# Tuning a minibinder against 5-carboxymethyl-2-hydroxymuconate isomerase

The target is 5-carboxymethyl-2-hydroxymuconate isomerase from Chitinivorax, or possibly one domain of it.

Target sequence: MPHLILEYTANLHPHADRQALFHRLHETMMASGEFLLDEIKSRAICLDDYFVGAGGDHHAFAHLKIHMLDKRDGAVMARIAQSLLPVLSEAYQTALTSLQCQICVEVVPIRSDGYFKVVS

Starting minibinder, 68 residues: SMVEVVAKAILGVVALRAEVQGEYDRNRAKYSPSKKRNFEESQRASERLLRRLRRQLRRAERAARRAQ

Here is the predicted structure of the unmutated complex.
Amino acid sequence: MPHLILEYTANLHPHADRQALFHRLHETMMASGEFLLDEIKSRAICLDDYFVGAGGDHHAFAHLKIHMLDKRDGAVMARIAQSLLPVLSEAYQTALTSLQCQICVEVVPIRSDGYFKVVS
Amino acid sequence: SMVEVVAKAILGVVALRAEVQGEYDRNRAKYSPSKKRNFEESQRASERLLRRLRRQLRRAERAARRAQ
């Protein structure tokens, strides 16, 4: 644990290099002192079907979910998530100026007794 | 605004960094070598992050002034 899940509307696909973004998100997660680098896992999902407000091609969004064990204080979790928002916004800065783009970050707390892993 | 987003992130990182340092100072006798290395790596990473965020803040401030 943790897992970072980026969901983004297809019109954002050319606006960010996702490998470079993951690298910077992982460095930011490390800055918190809460995680071992090799345990941080990221994935991205491109959304072909989406709808915002009344619709239209000018809408876009990127939503980052951070799954982390809830063994830490809620304020700590919130501060970690807040530190990721500028990183994500910088990656999509062109989209923020050329589209009606929304950049969102969310903590998803995970119960420790419901998460299992094997490492080789 | 972008200025507010970045400023809040800086304040949060500073606060979290102080909490991590305090926890380390209170418990360092119990820290394994690997846990000590992780603490040191996180402190270096937070220093780099703060430098980057402060640059980002200045860019956002300049952009906000140009938009006025």

The site on the target is mostly helical. One part runs from Glu27 to Ser32 and continues into a loop carrying Gly33, Glu34 and Leu36. The other includes Val76, Arg79, Ile80, Pro86 and Glu90. The binder lays two helices across this surface.

All structures and outcomes here come from computed models of the complex, not from measurements. Each mutant changes only the binder, and is built from and compared with the best design so far.

## Val20Gln and Arg52His

What happens with glutamine in place of Val20 and histidine in place of Arg52? Predicted affinity rises. On helix 1, Val20 only grazes target Ser32, whereas glutamine rests against target Gly33 and hydrogen-bonds to Glu34. On helix 2, histidine trades a hydrogen bond with target Thr28 for one with Glu90, and may relieve repulsion from the target's nearby Arg24. Either substitution could be responsible, and both are carried forward.

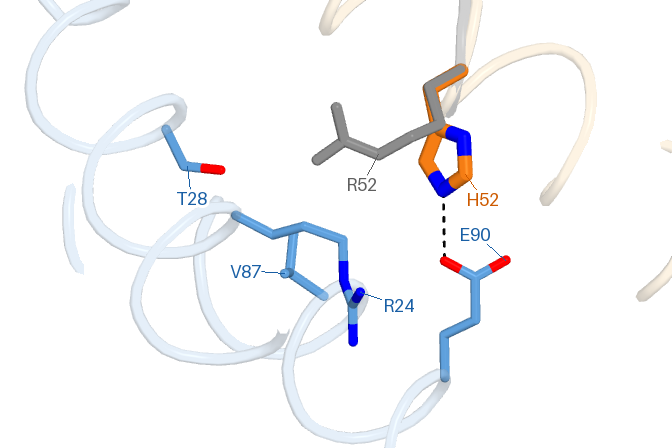
Histidine (new, orange) in place of Arg52 (old, gray), with target Arg24, Thr28, Val87 and Glu90 in blue. The close-ups each come from a single predicted structure, whose polar contacts are dashed; a bond that most other predictions lack is treated as absent in the text.

## Leu16His and Arg59Lys

How about histidine in place of Leu16 and lysine in place of Arg59? The mutant ranks far lower and is dropped. Leu16, on helix 1, nestles among target Ser32, Val76, Arg79 and Ile80. Histidine adds hydrogen bonds but stops packing against the last two, suggesting that this patch prefers a nonpolar side chain. On helix 2, lysine loses the salt bridge to target Glu90, which could also explain the drop.

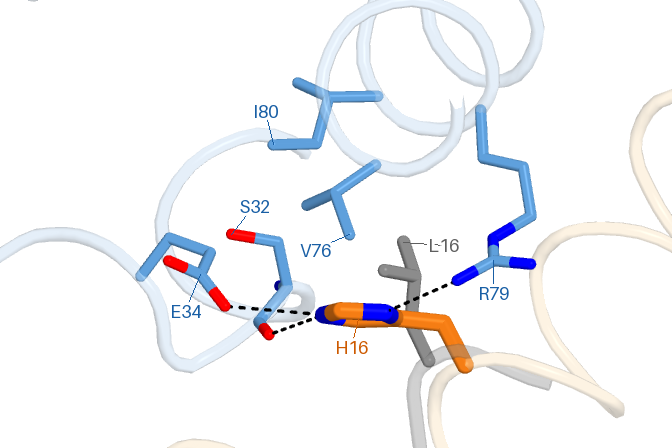
Histidine in place of Leu16, with target Ser32, Glu34, Val76, Arg79 and Ile80.

## Lys8Tyr and Val13Ile

What do tyrosine in place of Lys8 and isoleucine in place of Val13 do? They are predicted to destabilize the complex severely. The original helix 1 residues just brush target Gln82 and Ser83, respectively. Extra bulk may not fit there, but the mutant cannot be placed reliably on the target, so the cause stays open.

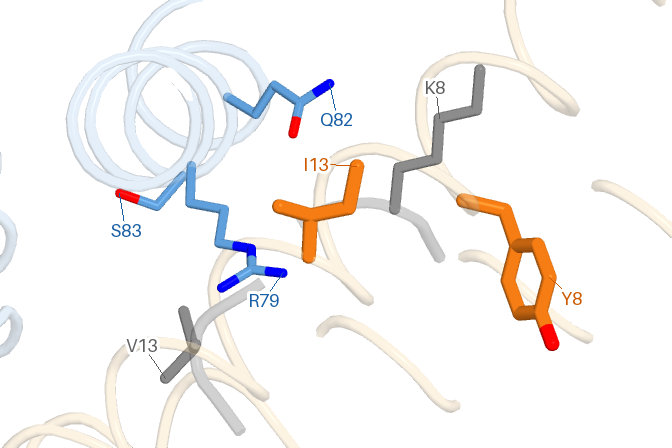
Tyrosine in place of Lys8 and isoleucine in place of Val13, overlaid on the earlier pose beside target Arg79, Gln82 and Ser83.

## Ser46Leu

What comes of leucine in place of Ser46? Predicted affinity falls sharply. Both side chains reach from helix 2 to target Ala31, but the contacts around them shift. Binder Gln20 loses target Gly33 and Glu34, and binder Asn38 loses target Leu36, although new hydrogen bonds to the target backbone appear. The larger leucine probably nudges the binder out of its fit along the loop.

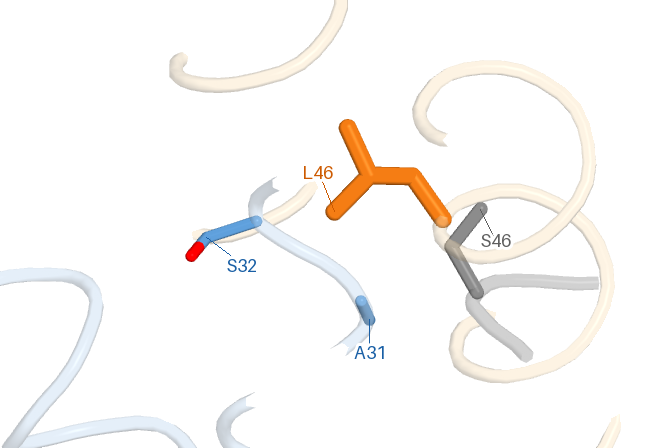
Leucine in place of Ser46, with target Ala31 and Ser32.

## Ala9Lys and Ala45Val

How does the binder fare with lysine in place of Ala9 and valine in place of Ala45? It ranks far lower. Ala9, on helix 1, sits against target Pro86, and Ala45, on helix 2, against target Ala31. With both enlarged, no dependable binding arrangement emerges, perhaps because the helices can no longer get close enough.

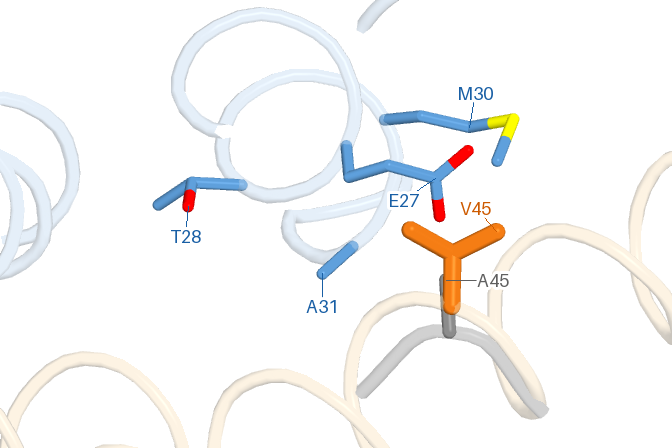
Valine in place of Ala45, overlaid on the earlier pose beside target Glu27, Thr28, Met30 and Ala31.

## Lys8Met and Arg59Leu

What about methionine in place of Lys8 and leucine in place of Arg59? The predicted effect is strongly negative, and the binder's position becomes uncertain. Lys8 hardly meets the target, while Arg59 pairs with its Glu90. Leucine cannot form that salt bridge, which may matter, but its effect cannot be separated from that of methionine.

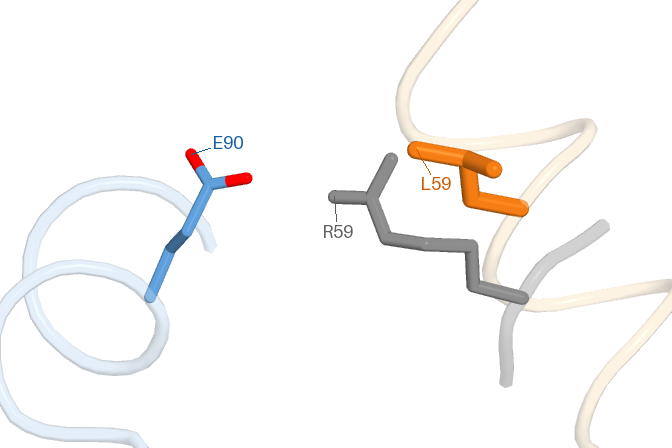
Leucine in place of Arg59, overlaid on the earlier pose beside target Glu90.

## Gln20His and Ala45Val

What follows from histidine in place of Gln20 and valine in place of Ala45? The pair is expected to hurt badly. Histidine keeps the hydrogen bond to target Glu34 and adds one to the backbone of Ser32, while valine touches target Met30 as well as Ala31. These contacts don't explain the result. Valine's branched shape, a poor match for helices and tight spaces, may play a part.

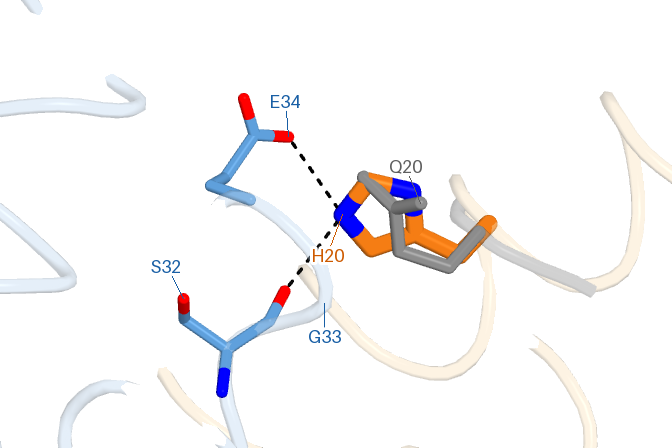
Histidine in place of Gln20, with target Ser32, Gly33 and Glu34.

## Glu19Val

What does valine in place of Glu19 do? Predicted affinity falls. In the best design so far, this helix 1 glutamate only skims target Val76, and valine finds no lasting contact. Glu19 does form a salt bridge with target Arg79 in the starting model, so its negative charge may be useful here.

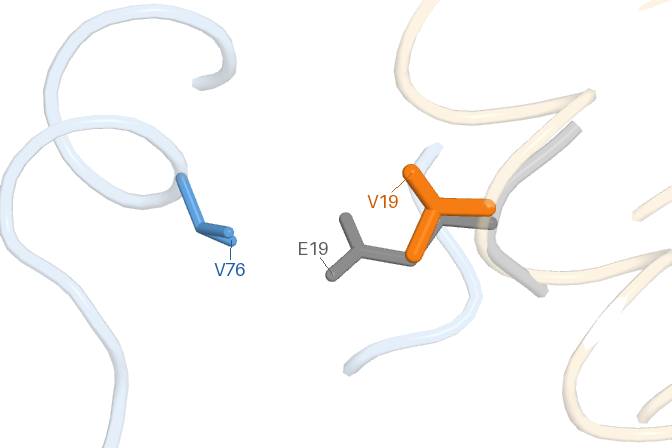
Valine in place of Glu19, with target Val76.

## Asn38Ile and Ser46Met

Where do isoleucine in place of Asn38 and methionine in place of Ser46 lead? They are predicted to destabilize the complex greatly. On helix 2, Asn38 lies against target Leu36 and Ser46 against target Ala31, but the mutant's model is too uncertain to show what replaces those contacts. Methionine may crowd position 46, as leucine appears to, though isoleucine could also be at fault.

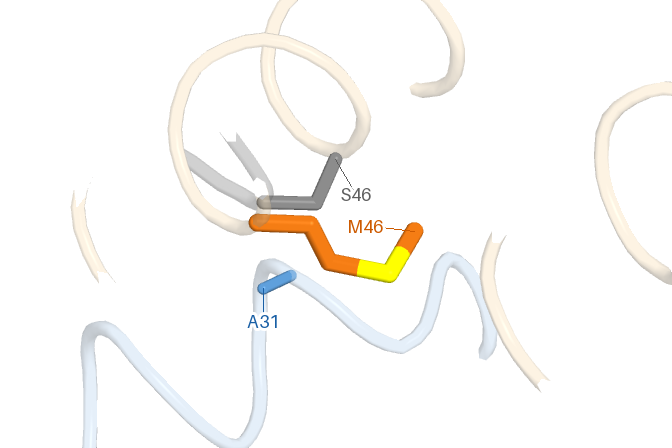
Methionine in place of Ser46, with target Ala31.

## Glu41Ala and Ser42Asn

How do alanine in place of Glu41 and asparagine in place of Ser42 play out? The mutant ranks lower. On helix 2, position 41 stays at the fringe of target Met30, while asparagine settles against target Met30 and Gly33, which serine only brushes. The contacts offer no clear reason for the decline.

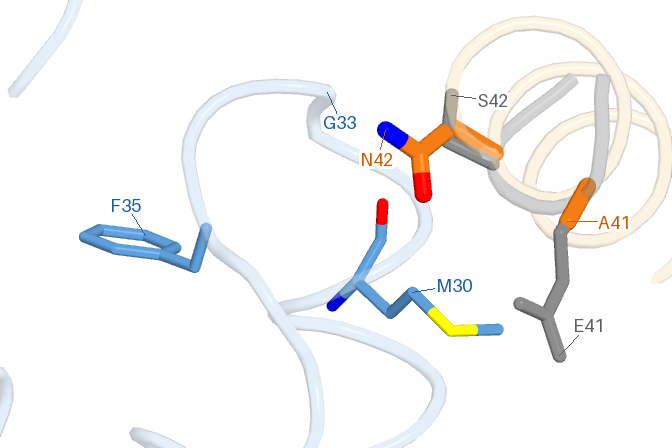
Alanine in place of Glu41 and asparagine in place of Ser42, with target Met30, Gly33 and Phe35.

## Ala9Ile and Gln20Thr

What is the effect of isoleucine in place of Ala9 and threonine in place of Gln20? Predicted affinity falls steeply, and the binder has no well-defined position. Isoleucine may be too large for alanine's spot against target Pro86. Threonine is shorter than glutamine and may not reach target Glu34, so either helix 1 substitution could be responsible.

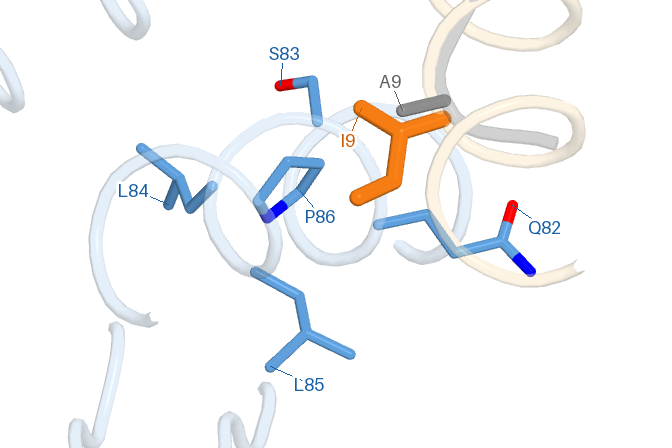
Isoleucine in place of Ala9, overlaid on the earlier pose beside target Gln82, Ser83, Leu84, Leu85 and Pro86.

## Gly12Ala

What about alanine in place of Gly12? It is predicted to stabilize the complex and is carried forward. Glycine, on helix 1, scarcely reaches target Arg79, whereas alanine sits against it. The added methyl group probably fills a small gap. Alanine also favors a helix much more than glycine does, which may steady this stretch of the binder.

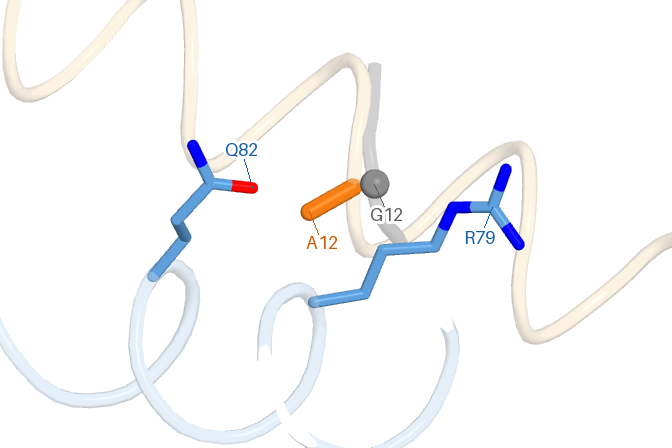
Alanine in place of Gly12, with target Arg79 and Gln82.

## Glu19Asp and Ala45Ser

What happens with aspartate in place of Glu19 and serine in place of Ala45? The predicted effect is strongly negative. Glu19 now forms a salt bridge with target Arg79, and aspartate keeps it. Serine stays against target Ala31 and adds a hydrogen bond to the backbone of target Glu27.

The losses lie elsewhere: binder Leu16, Arg48 and Leu49 part from target Val76, Glu27 and Thr28, respectively. The shorter acid or the new hydroxyl may shift the binder at the expense of those contacts.

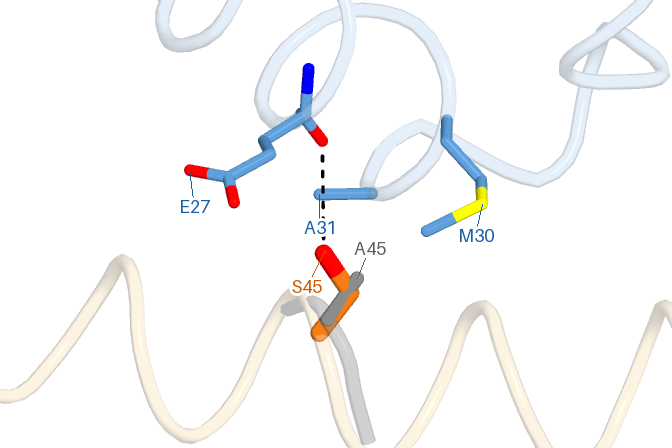
Serine in place of Ala45, with target Glu27, Met30 and Ala31.

## Ala9Leu

How does leucine in place of Ala9 fare? The mutant ranks far lower, with no trustworthy placement on the target. This time the substitution stands alone, so the decline belongs to position 9. Leucine is nonpolar and suits helices, as alanine does, which points to a lack of room beside target Pro86.

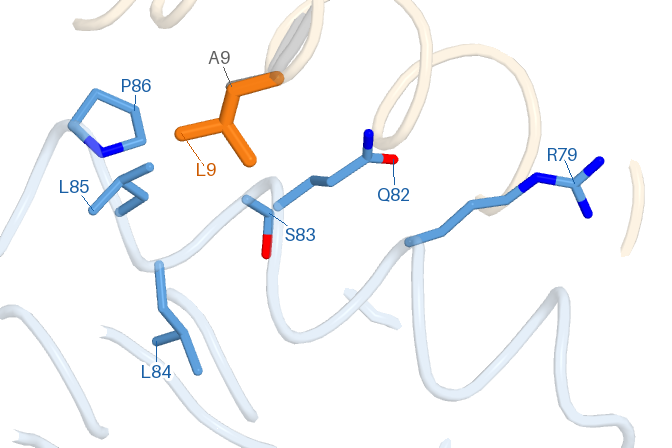
Leucine in place of Ala9, overlaid on the earlier pose beside target Arg79 and Gln82 through Pro86.

## Ala9Val

What does valine in place of Ala9 bring? It is expected to hurt severely. Alanine's contact with target Pro86 again gives way to an uncertain model. Valine adds only two carbons, so the space is probably very tight, an inference that also fits the mutants carrying lysine, isoleucine and leucine here.

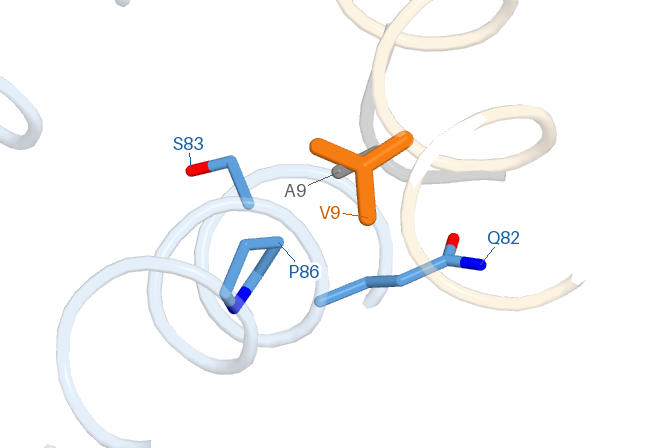
Valine in place of Ala9, with target Gln82, Ser83 and Pro86.

## Gln20Asn and Leu49Phe

How about asparagine in place of Gln20 and phenylalanine in place of Leu49? Predicted affinity is about the same, and neither is kept. Asparagine gives up target Gly33 and Glu34 for a hydrogen bond to the backbone of target Ser32. On helix 2, phenylalanine keeps target Thr28 and exchanges Ala31 for Ser83 and Val87. Binder Leu16 and Gln56 also lose some packing, so gains and losses may cancel.

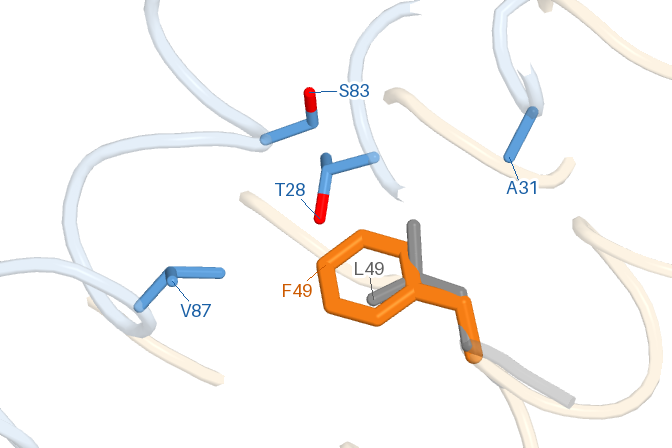
Phenylalanine in place of Leu49, with target Thr28, Ala31, Ser83 and Val87.

## Glu23Lys and Glu41Arg

What comes of lysine in place of Glu23 and arginine in place of Glu41? Predicted affinity rises, and both are carried forward. Neither glutamate has a consistent partner on the target. Lysine, on helix 1, forms a salt bridge with target Glu34, while arginine, on helix 2, just grazes target Met30. Binder Ser42 also gains a hydrogen bond to that methionine's backbone. Pairing a positive charge with the loop's glutamate is a plausible benefit, but neither substitution is tested alone.

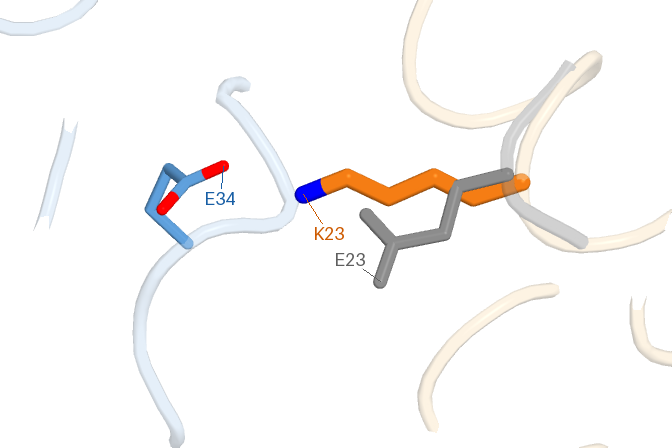
Lysine in place of Glu23, with target Glu34.

## Leu16Lys and Arg59Lys

What do lysines in place of Leu16 and Arg59 do? They are predicted to destabilize the complex severely, leaving the binder's position unresolved. At position 16, lysine would bring a charge up against target Val76 and Ile80, close to the positive Arg79. At position 59, it may hold target Glu90 less well than arginine does. Either could account for the result.

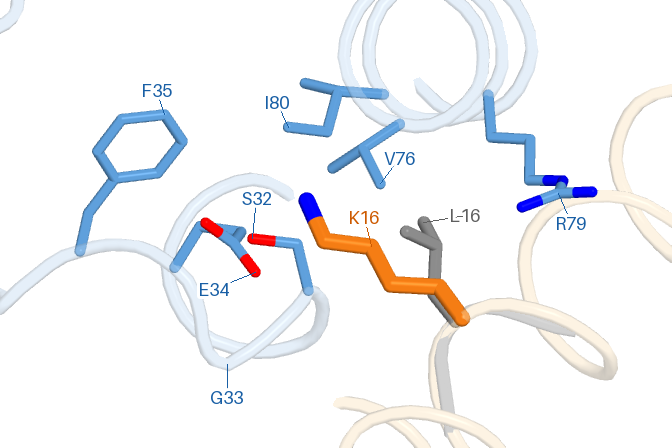
Lysine in place of Leu16, overlaid on the earlier pose beside target Ser32 through Phe35, Val76, Arg79 and Ile80.

## Asn38Trp and Ser42Phe

What follows from tryptophan in place of Asn38 and phenylalanine in place of Ser42? The mutant ranks far lower. Tryptophan keeps target Leu36 and adds Gly33. Phenylalanine covers target Ala31, Ser32 and Gly33, but lacks serine's hydrogen bond to the Met30 backbone. Meanwhile, binder Leu16 leaves target Val76, and binder Arg48 loses its salt bridge to target Glu27. The large rings may lever the binder away from those partners.

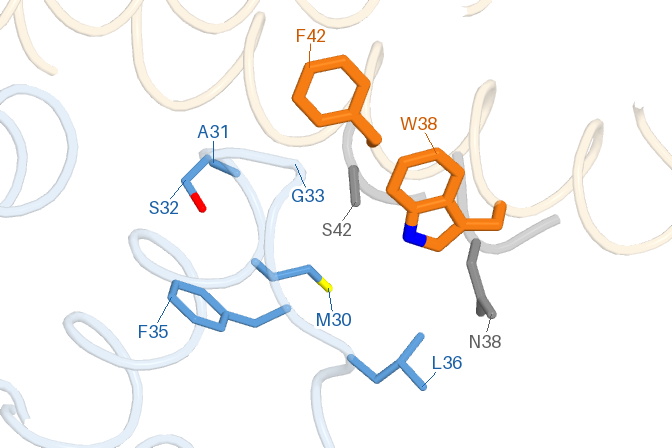
Tryptophan in place of Asn38 and phenylalanine in place of Ser42, with target Met30 through Gly33, Phe35 and Leu36.

## The final design

The best design overall carries Ala12, Gln20, Lys23, Arg41 and His52. It ranks far higher than the starting binder, and its interface is predicted with confidence.

Final sequence: SMVEVVAKAILAVVALRAEQQGKYDRNRAKYSPSKKRNFERSQRASERLLRHLRRQLRRAERAARRAQ

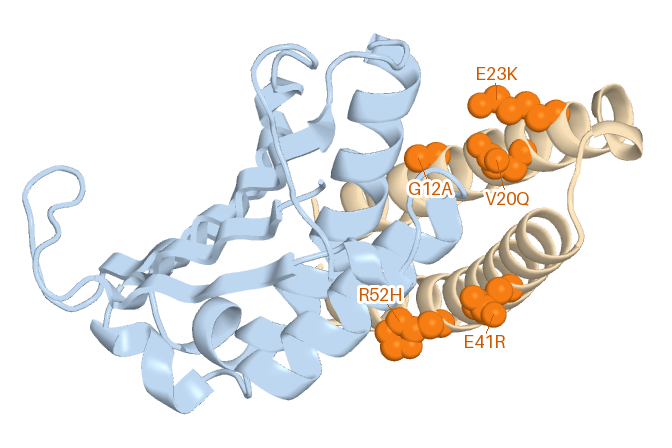
The final complex, with the target in pale blue, the binder in pale orange and the substituted side chains as orange spheres.

## What this target wants from a binder

The predictions favor small side chains where the binder's helices lie closest to the target: Ala9 against target Pro86, Ala12 against target Arg79, and Ala45 and Ser46 against target Ala31. Larger nonpolar residues belong elsewhere, with Leu16 in the patch around target Val76 and Ile80, Leu49 by target Thr28, and the untested Val5 and Leu53 around target Pro86.

Around that packing, the models favor polar partners of suitable charge and reach. Binder Gln20 and Lys23 meet target Glu34, and binder His52 and Arg59 meet target Glu90. Glu19 pairs with target Arg79, Arg48 with target Glu27, and Ser42 with the backbone of target Met30.

The clearest things to avoid are anything larger than alanine at position 9 and bulk at position 46. Paired substitutions also argue, less directly, against polar residues at 16, replacing Ala45 or Arg59, and large rings at 38 and 42. In these models, a new contact in one place often comes with losses in another, so the fit along both helices is worth checking after every substitution.